Refining an antibody Fv against a helix-turn-helix protein

The starting design was an antibody Fv modelled against a helix-turn-helix domain-containing protein from Arcobacteraceae.

Target sequence: MSIQDDIETYLNQINQMGYEKILNLNSKQTAQIIGVSASTIEGWRKQGIGVDFIEAGGRILYPKLKIAEFQANRKIKTA

Starting design: VH: QVQLQQSGDDLVKPGASVKLSCKASGYTLDSRSADWIKQRPGQGLEWIGRIVLKSGDAYYNEIFKGKATLTVDISSSTAYIQLSSLSSEDSAVYFCARPRGYYFEFLYWGQGTSVTVSS VL: DIQMTQSPASLSASVGETVTITCRTSGDINNFLAWYQQKQGKSPQLLVYNAKNLLDGVPSRFSGSGSVTQYTLKISSLQPEDFGNYYCQHSSSTTWTFGGGTKVEIK

Modelled complex:
């Protein structure tokens, strides 16, 4: 299964959670998808780890694609 | 391959300070942070803290605040830990470790630096 | 903060035996758990990530399982090179902690 197939699988899962019509999610929504607290999502961001984010109009948002990529790329390879 | 090379072992006197280094090679832009872990003789692993490589911001396990100071020199790909007011409880092996990219698991570890505080 | 309780603290086993190491957490960590092996005088090495995923190159006799608050590392048919220390570690928050460790010794 390619990394692109994994990303599409996670995108479909996120859409099935009710986020089909939005592109960018807040920390609470991102936390729900990933299974950690919202304060953890913000703490990871401050510490330079976890899901990539954007800043729009003074808000911190997490693109749905980046959440899916994060889920797909958690697999570690040694070579 | 990523390699983390740590500075040589130290024998130091109580009350002194020591500064340990950890130089990365192989990957220079892969990880966004560097972590430090302590292991006393015959004991388990203790997470000391993390430094964000781009900003130099450091985050600490509460029990190491005031003991450890983390810094980074981005141009040389080197992370540092300074340990102050050394006592026998600080005698340990200190590891640097790095997650890769978005990942949290420590895939890359330095060889460890042994600090011995003479009584 | 999530508390980590690893058991047993030590065990003795013969080559060929199967052993199980358990890590219990004080709250749900949603599979954000890793297992490390550390041989005497060496750095820890990652074995399992995301609770169940075996790192490439790690022998298939190692397996991770569990969910929510209880996670297990199983070593089937122990080999001489498997003796050493094992640690679990969670990453479900910004304060990452290790379990207390398990020493696996030859009987």
């Amino acid at each position: 299964m390619s990394i692109q197939d994994d990303i599409e699988t996670y995108l479909n899962q996120i859409n099935q959670m009710g986020y089909e019509k939005i592109l960018n999610l807040n920390s609470k929504q991102t936390a729900q998808i990933i299974g950690v607290s919202a304060s953890t999502i913000e703490g990871w961001r401050k510490q330079g780890i976890g899901v990539d984010f954007i800043e729009a109009g003074g808000r911190i948002l997490y693109p749905k694609l980046k959440i899916a990529e994060f889920q797909a790329n958690r697999k570690i390879k040694t070579a | 391959q990523v390699q983390l090379q740590q500075s040589g072992d130290d024998l130091v006197k109580p009350g002194a300070s020591v500064k340990l280094s950890c130089k990365a090679s192989g990957y220079t832009l892969d990880s966004r942070s560097a972590d430090w872990i302590k292991q006393r003789p015959g004991q388990g692993l203790e997470w000391i803290g993390r430094i964000v490589l781009k900003s130099g911001d450091a985050y600490y396990n509460e029990i190491f605040k005031g003991k450890a100071t983390l810094t980074v020199d981005i141009s040389s790909s080197t992370a540092y830990i300074q340990l102050s007011s050394l006592s026998s409880e600080d005698s340990a092996v200190y590891f640097c470790a790095r997650p890769r990219g978005y990942y949290f698991e420590f895939l890359y570890w330095g060889q460890g630096t042994s600090v011995t505080v003479s009584s | 903060d999530i508390q980590m309780t690893q058991s047993p603290a030590s065990l003795s086993a013969s080559v060929g035996e199967t052993v199980t190491i358990t890590c219990r957490t004080s709250g749900d960590i949603n599979n954000f758990l890793a297992w490390y092996q550390q041989k005497q005088g060496k750095s820890p090495q990652l074995l399992v990530y995301n609770a169940k995923n075996l790192l490439d190159g790690v022998p298939s006799r190692f397996s991770g399982s569990g969910s929510v608050t209880q996670y297990t590392l199983k070593i089937s048919s122990l080999q001489p090179e498997d003796f050493g220390n094992y640690y679990c570690q969670h990453s479900s928050s910004t304060t990452w902690t290790f379990g207390g460790g398990t020493k696996v010794e030859i009987k």

All structures and effects on binding were computed, not measured, and reflect how a structure prediction model judged each interface. Residues are numbered sequentially along each chain, not by an antibody scheme.

Heavy-chain F104 sat against a largely hydrophobic target patch of W44, I49, G50 and F70, with light-chain F32 and W96 alongside. Heavy-chain R50, V52 and Y59 surrounded target Q47, and heavy-chain R32 formed a salt bridge with target D52. Light-chain S93 and T94 lay against the target helix bearing W44. Each candidate was built on and compared with the best design so far, called the reference.

1. Heavy-chain Y102→F + light-chain T94→V ranked about level with the starting design. Without its hydroxyl, the heavy-chain ring still met target D52 and F70, and its backbone gained a hydrogen bond to target G50. The valine kept target G43 but lost W44 and Q47. Neither mutation was kept.

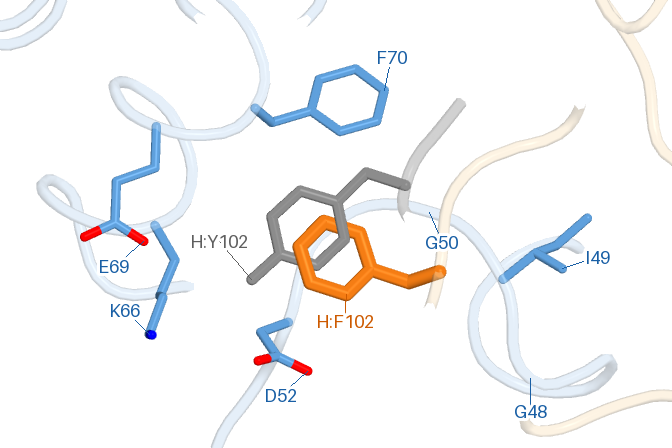
Heavy-chain Y102→F is shown with the old side chain gray, the new one orange, and target residues including G50, D52 and F70 blue. In every panel, a dashed line is a polar contact in that particular model; only those that persist from model to model count as bonds in the text.

2. Heavy-chain Y103→L + light-chain T94→S left the ranking essentially unchanged. The leucine traded target N73 for R74 and I76, while the serine gave up packing against target W44 and Q47 and made a backbone hydrogen bond to Q47. These exchanges may have balanced out, and the reference stayed.

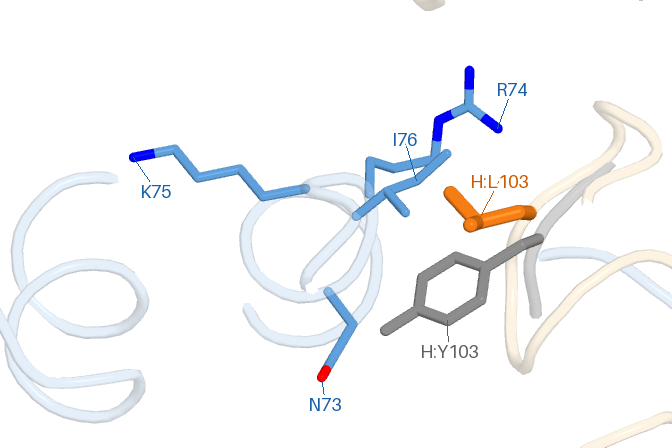
Heavy-chain Y103→L appears beside target N73, R74 and I76.

3. Heavy-chain L107→I + light-chain S91→R ranked worse and was dropped. The leucine had made no consistent target contact, and the serine had only grazed target W44. The candidate could not be placed reliably, so crowding by the long, charged arginine is only a guess.

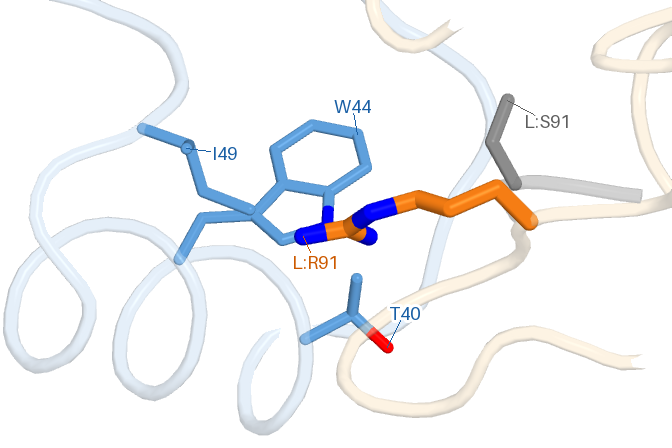
Light-chain S91→R is overlaid on the earlier design's pose near target T40, W44 and I49.

4. With heavy-chain Y59→R + Y102→G, the modelled interface deteriorated, and the pair was discarded. The first tyrosine had rested on target Q47, the second on target D52 and F70. No dependable binding arrangement emerged, though losing both aromatic surfaces was plausibly costly.

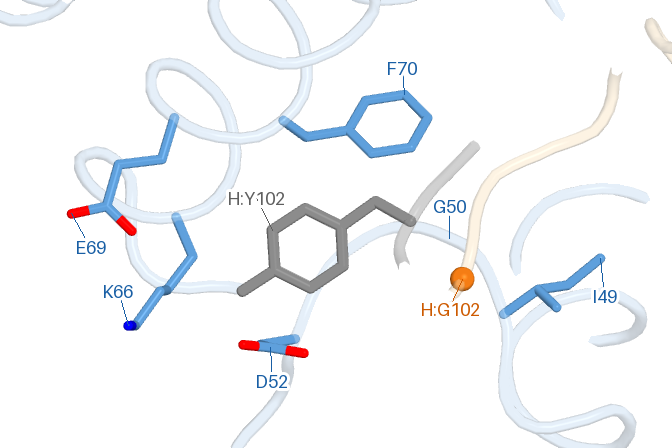
Heavy-chain Y102→G is drawn with target D52, E69 and F70.

5. Light-chain Y49→F + S91→W ranked worse and was set aside. The framework tyrosine had no stable target contact, and the candidate's position on the target was uncertain. Both bulky replacements for light-chain S91 had now fared poorly, hinting at limited room, although neither was tested alone.

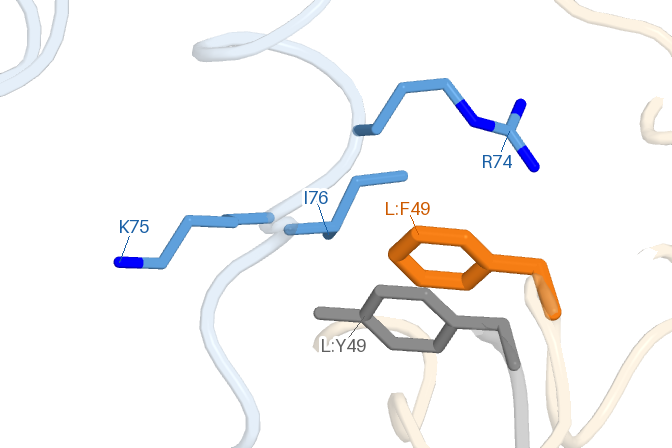
Light-chain Y49→F is shown near target R74, K75 and I76.

6. Light-chain S93→N was expected to enhance affinity and became the reference. Asparagine preserved the backbone hydrogen bond to target W44, while heavy-chain Y102 shifted its packing from target D52 to E69 and N73. The gain belonged to this mutation alone, but its unchanged local contact did not explain it.

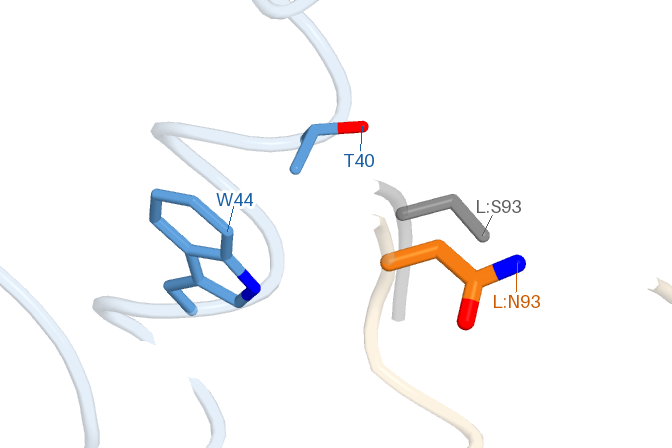
Light-chain S93→N appears with target T40 and W44.

7. Heavy-chain V52→A + light-chain N93→V made no appreciable difference to the ranking and was not retained. Alanine still reached target Q47. The new valine lost the backbone hydrogen bond to target W44 but leaned on target T40, which may have compensated.

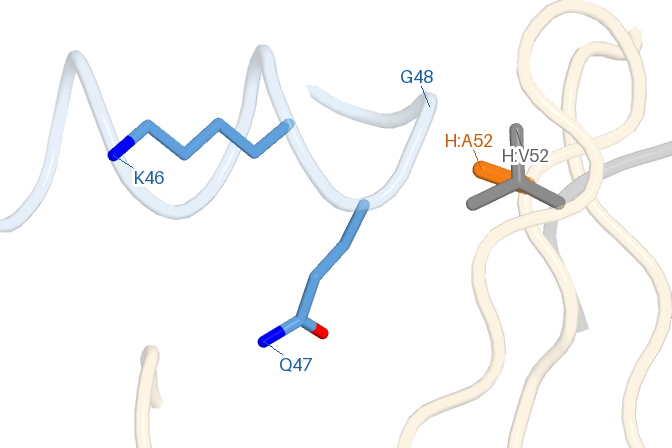
Heavy-chain V52→A is drawn beside target K46, Q47 and G48.

8. Heavy-chain S55→N + light-chain K52→D improved the modelled interface, and both were carried forward. Neither original residue had engaged the target consistently, nor did the asparagine. The aspartate, however, formed a salt bridge with target K77, and heavy-chain E105 gained another with target R74. Reversing a positive charge beside this basic stretch was the likelier cause, though it was not isolated.

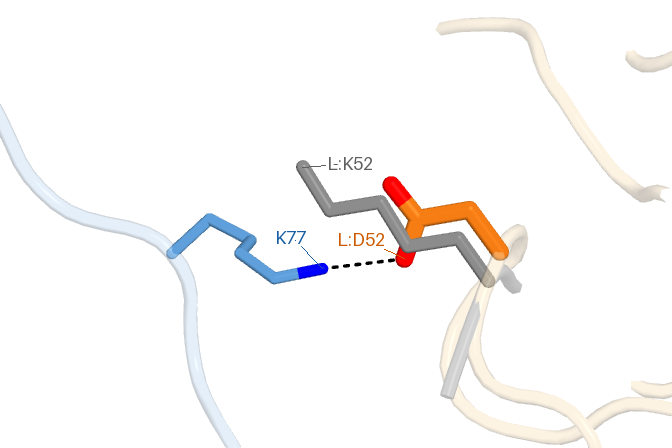
Light-chain K52→D is shown with target K77.

9. Heavy-chain R32→H + light-chain Y49→E ranked far worse and was rejected. Histidine stayed against target G48 but lost the salt bridge to target D52. The glutamate found no steady partner where tyrosine had brushed target R74 and K75, and the salt bridges to target R74 and K77 disappeared. Simply adding negative charge near basic residues was apparently not enough.

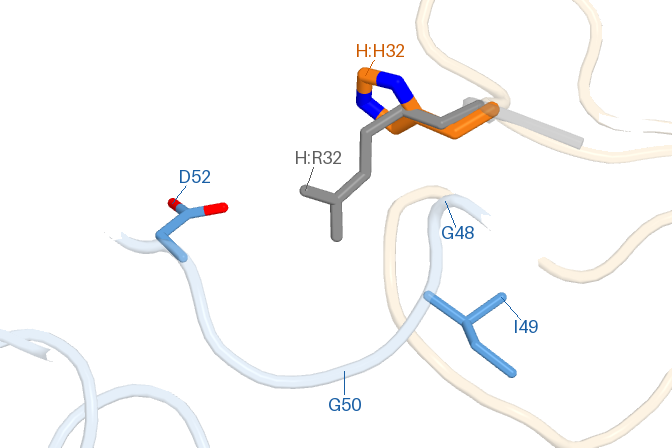
Heavy-chain R32→H appears near target G48, G50 and D52.

10. Heavy-chain Y103→F + F104→L ranked better, giving a new reference. The new phenylalanine lost the tyrosine's hydrogen bond to the target N73 backbone and only skimmed that residue. Leucine held target W44 and F70 while releasing I49 and G50, and heavy-chain Y102 gained a hydrogen bond to target K66. The mutated residues' reduced contacts did not explain the gain; perhaps the loop settled more comfortably.

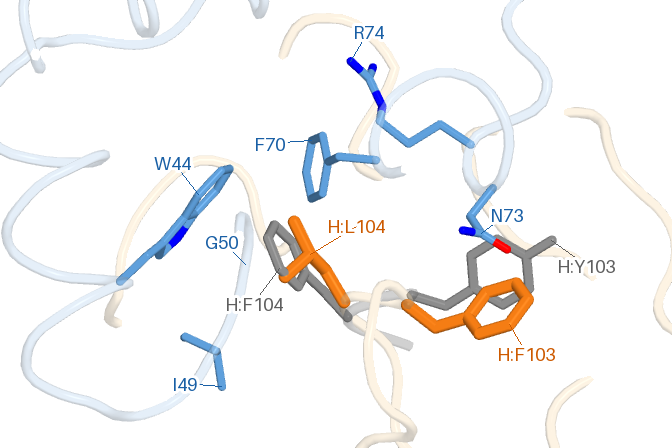
Heavy-chain Y103→F + F104→L is drawn with target W44, F70, N73 and R74.

11. Light-chain T94→E was expected to reduce affinity, so threonine stayed. Glutamate retained contact with target Q47 but lost G43. A long, charged side chain probably fitted this helix surface less well than the compact valine and serine tolerated in earlier pairs.

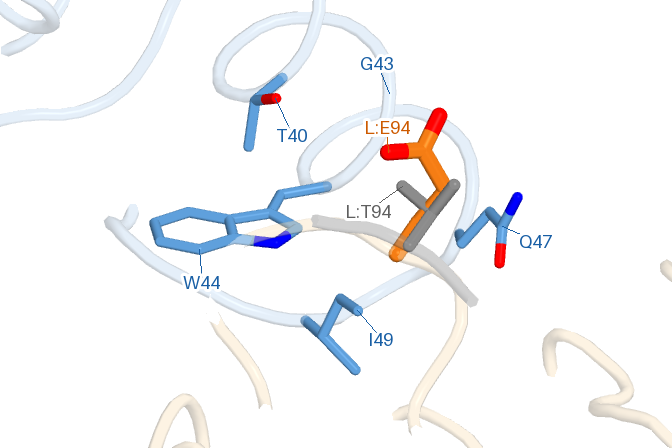
Light-chain T94→E is shown beside target G43, W44 and Q47.

12. With heavy-chain L29→S + R32→K, the modelled interface improved, and both mutations joined the reference. Heavy-chain position 29 had no lasting target contact before or after. Lysine kept target G48 but gave up the salt bridge to target D52, which thus appeared dispensable. Meanwhile, target R74 gained a backbone hydrogen bond with heavy-chain Y102 and packing from heavy-chain L104, suggesting an indirect benefit.

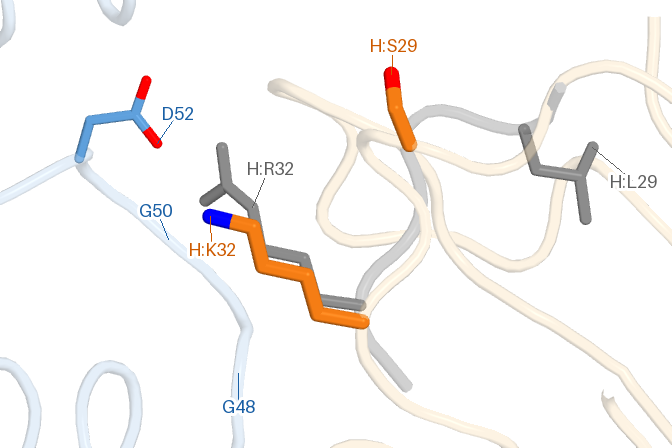
Heavy-chain L29→S + R32→K appears with target G48, G50 and D52.

13. Heavy-chain Y59→F + light-chain Y49→S ranked worse and was dropped. Phenylalanine still met target Q47. The light-chain tyrosine had by now settled against target R74, which serine scarcely reached, and R74 also lost its contacts with heavy-chain Y102, L104 and E105. The framework ring may have helped hold that arginine in place.

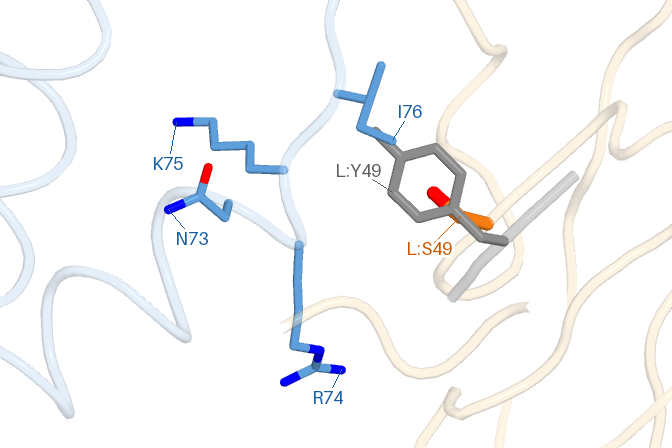
Light-chain Y49→S is drawn near target R74, K75 and I76.

14. Light-chain S92→L made the modelled interface deteriorate and was not kept. Like serine, leucine only brushed target V36, T40 and W44, so its bulk added no real packing. Heavy-chain Y102 lost its backbone hydrogen bond to target R74 and engaged target E69, possibly reflecting a less favorable seating.

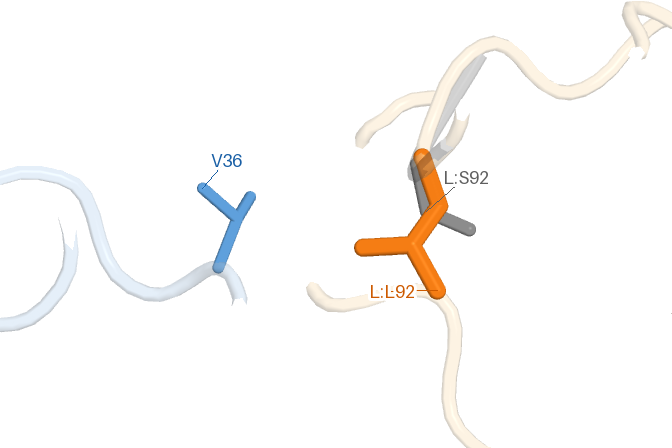
Light-chain S92→L is shown beside target V36.

15. Heavy-chain L104→E + light-chain Y49→D was expected to reduce affinity sharply and was rejected. Leucine had contacted target W44, F70 and R74, and tyrosine had supported R74, but neither acid engaged the target steadily. The salt bridge from heavy-chain E105 vanished too. Burying a carboxylate against aromatic rings is costly, which probably contributed.

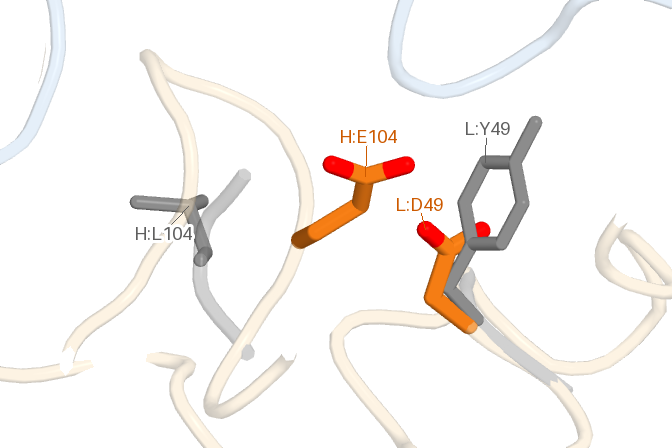
Heavy-chain L104→E + light-chain Y49→D is shown with the old binder laid onto the new pose.

16. Heavy-chain L104→I + light-chain N93→S ranked worse, leaving the reference in place. Isoleucine kept target W44 and R74 but exchanged F70 for I49, while serine preserved the backbone hydrogen bond to target W44. The altered branching, the reversal of an earlier gain, or both could have been responsible.

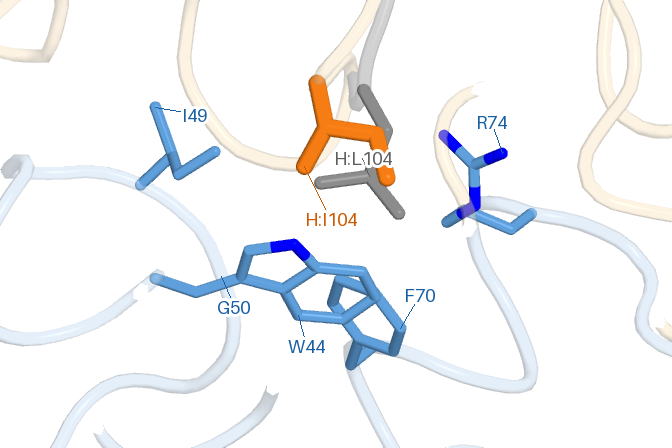
Heavy-chain L104→I appears among target W44, I49, F70 and R74.

17. With light-chain N93→L + T94→A, the modelled interface deteriorated markedly, and the pair was discarded. Leucine lost the backbone hydrogen bond to target W44 and merely grazed T40. Alanine lost target G43 and hardly reached Q47. Loosening these neighboring positions together probably left the loop little hold on the helix.

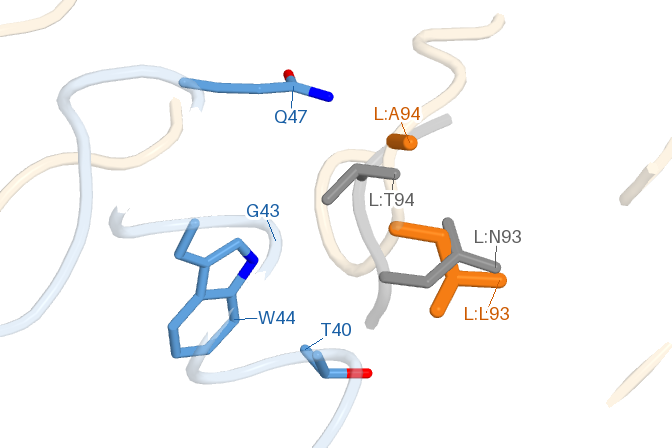
Light-chain N93→L + T94→A is drawn with target T40, G43, W44 and Q47.

18. Light-chain S92→T ranked far worse and was not adopted. Threonine lost serine's faint target contacts, light-chain N93 lost its backbone hydrogen bond to target W44, and light-chain T94 left target G43. Heavy-chain Y102 again lost its hydrogen bond to target R74. Since leucine also did poorly here, the loop's shape may depend on a small, unbranched residue.

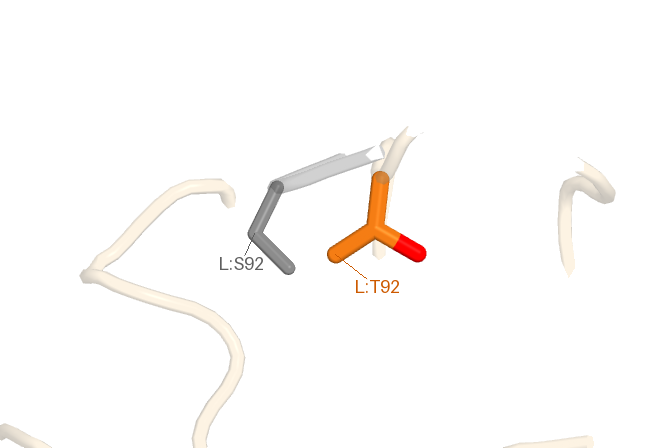
Light-chain S92→T is shown in close-up.

The best design overall was candidate 12, which ranked far better than the start. It carried heavy-chain L29→S + R32→K + S55→N + Y103→F + F104→L and light-chain K52→D + S93→N.

Final design: VH: QVQLQQSGDDLVKPGASVKLSCKASGYTSDSKSADWIKQRPGQGLEWIGRIVLKNGDAYYNEIFKGKATLTVDISSSTAYIQLSSLSSEDSAVYFCARPRGYFLEFLYWGQGTSVTVSS VL: DIQMTQSPASLSASVGETVTITCRTSGDINNFLAWYQQKQGKSPQLLVYNADNLLDGVPSRFSGSGSVTQYTLKISSLQPEDFGNYYCQHSSNTTWTFGGGTKVEIK

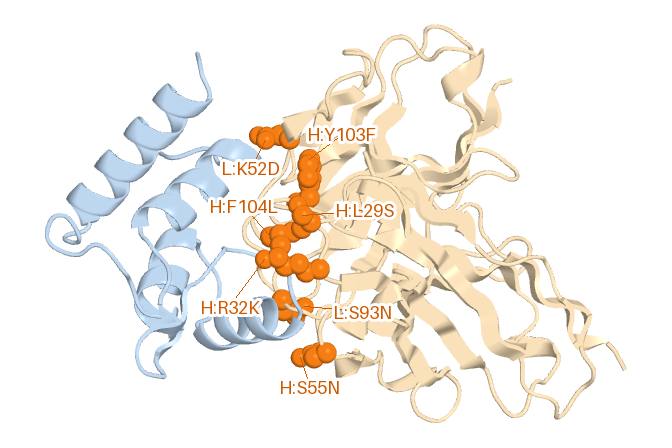
The final complex shows the target in pale blue and the binder in pale orange, with side chains changed from the start as orange spheres.

The predictions favored a hydrophobic center, with leucine at heavy-chain 104 against target W44 and F70, light-chain F32 against target V36 and W44, and heavy-chain P99 and light-chain W96 against target I49. Nearby, heavy-chain R50 hydrogen-bonded to target Q47, flanked by heavy-chain V52 and Y59.

Along the target's basic end, they favored well-placed acids with aromatic support. Heavy-chain E105 paired with target R74, which also rested against heavy-chain Y102 and light-chain Y49. Light-chain D52 paired with target K77, while light-chain N53 hydrogen-bonded to that lysine and the neighboring target backbone. On the target's W44 helix, the preferred light-chain residues were compact and polar: S92, N93 and T94.

The clearest changes to avoid, each tested alone, were larger, branched residues at light-chain 92 and glutamate at light-chain 94. Paired mutations argued more tentatively against bulk at light-chain 91, replacing light-chain Y49, glycine at heavy-chain 102, and an acid at heavy-chain 104.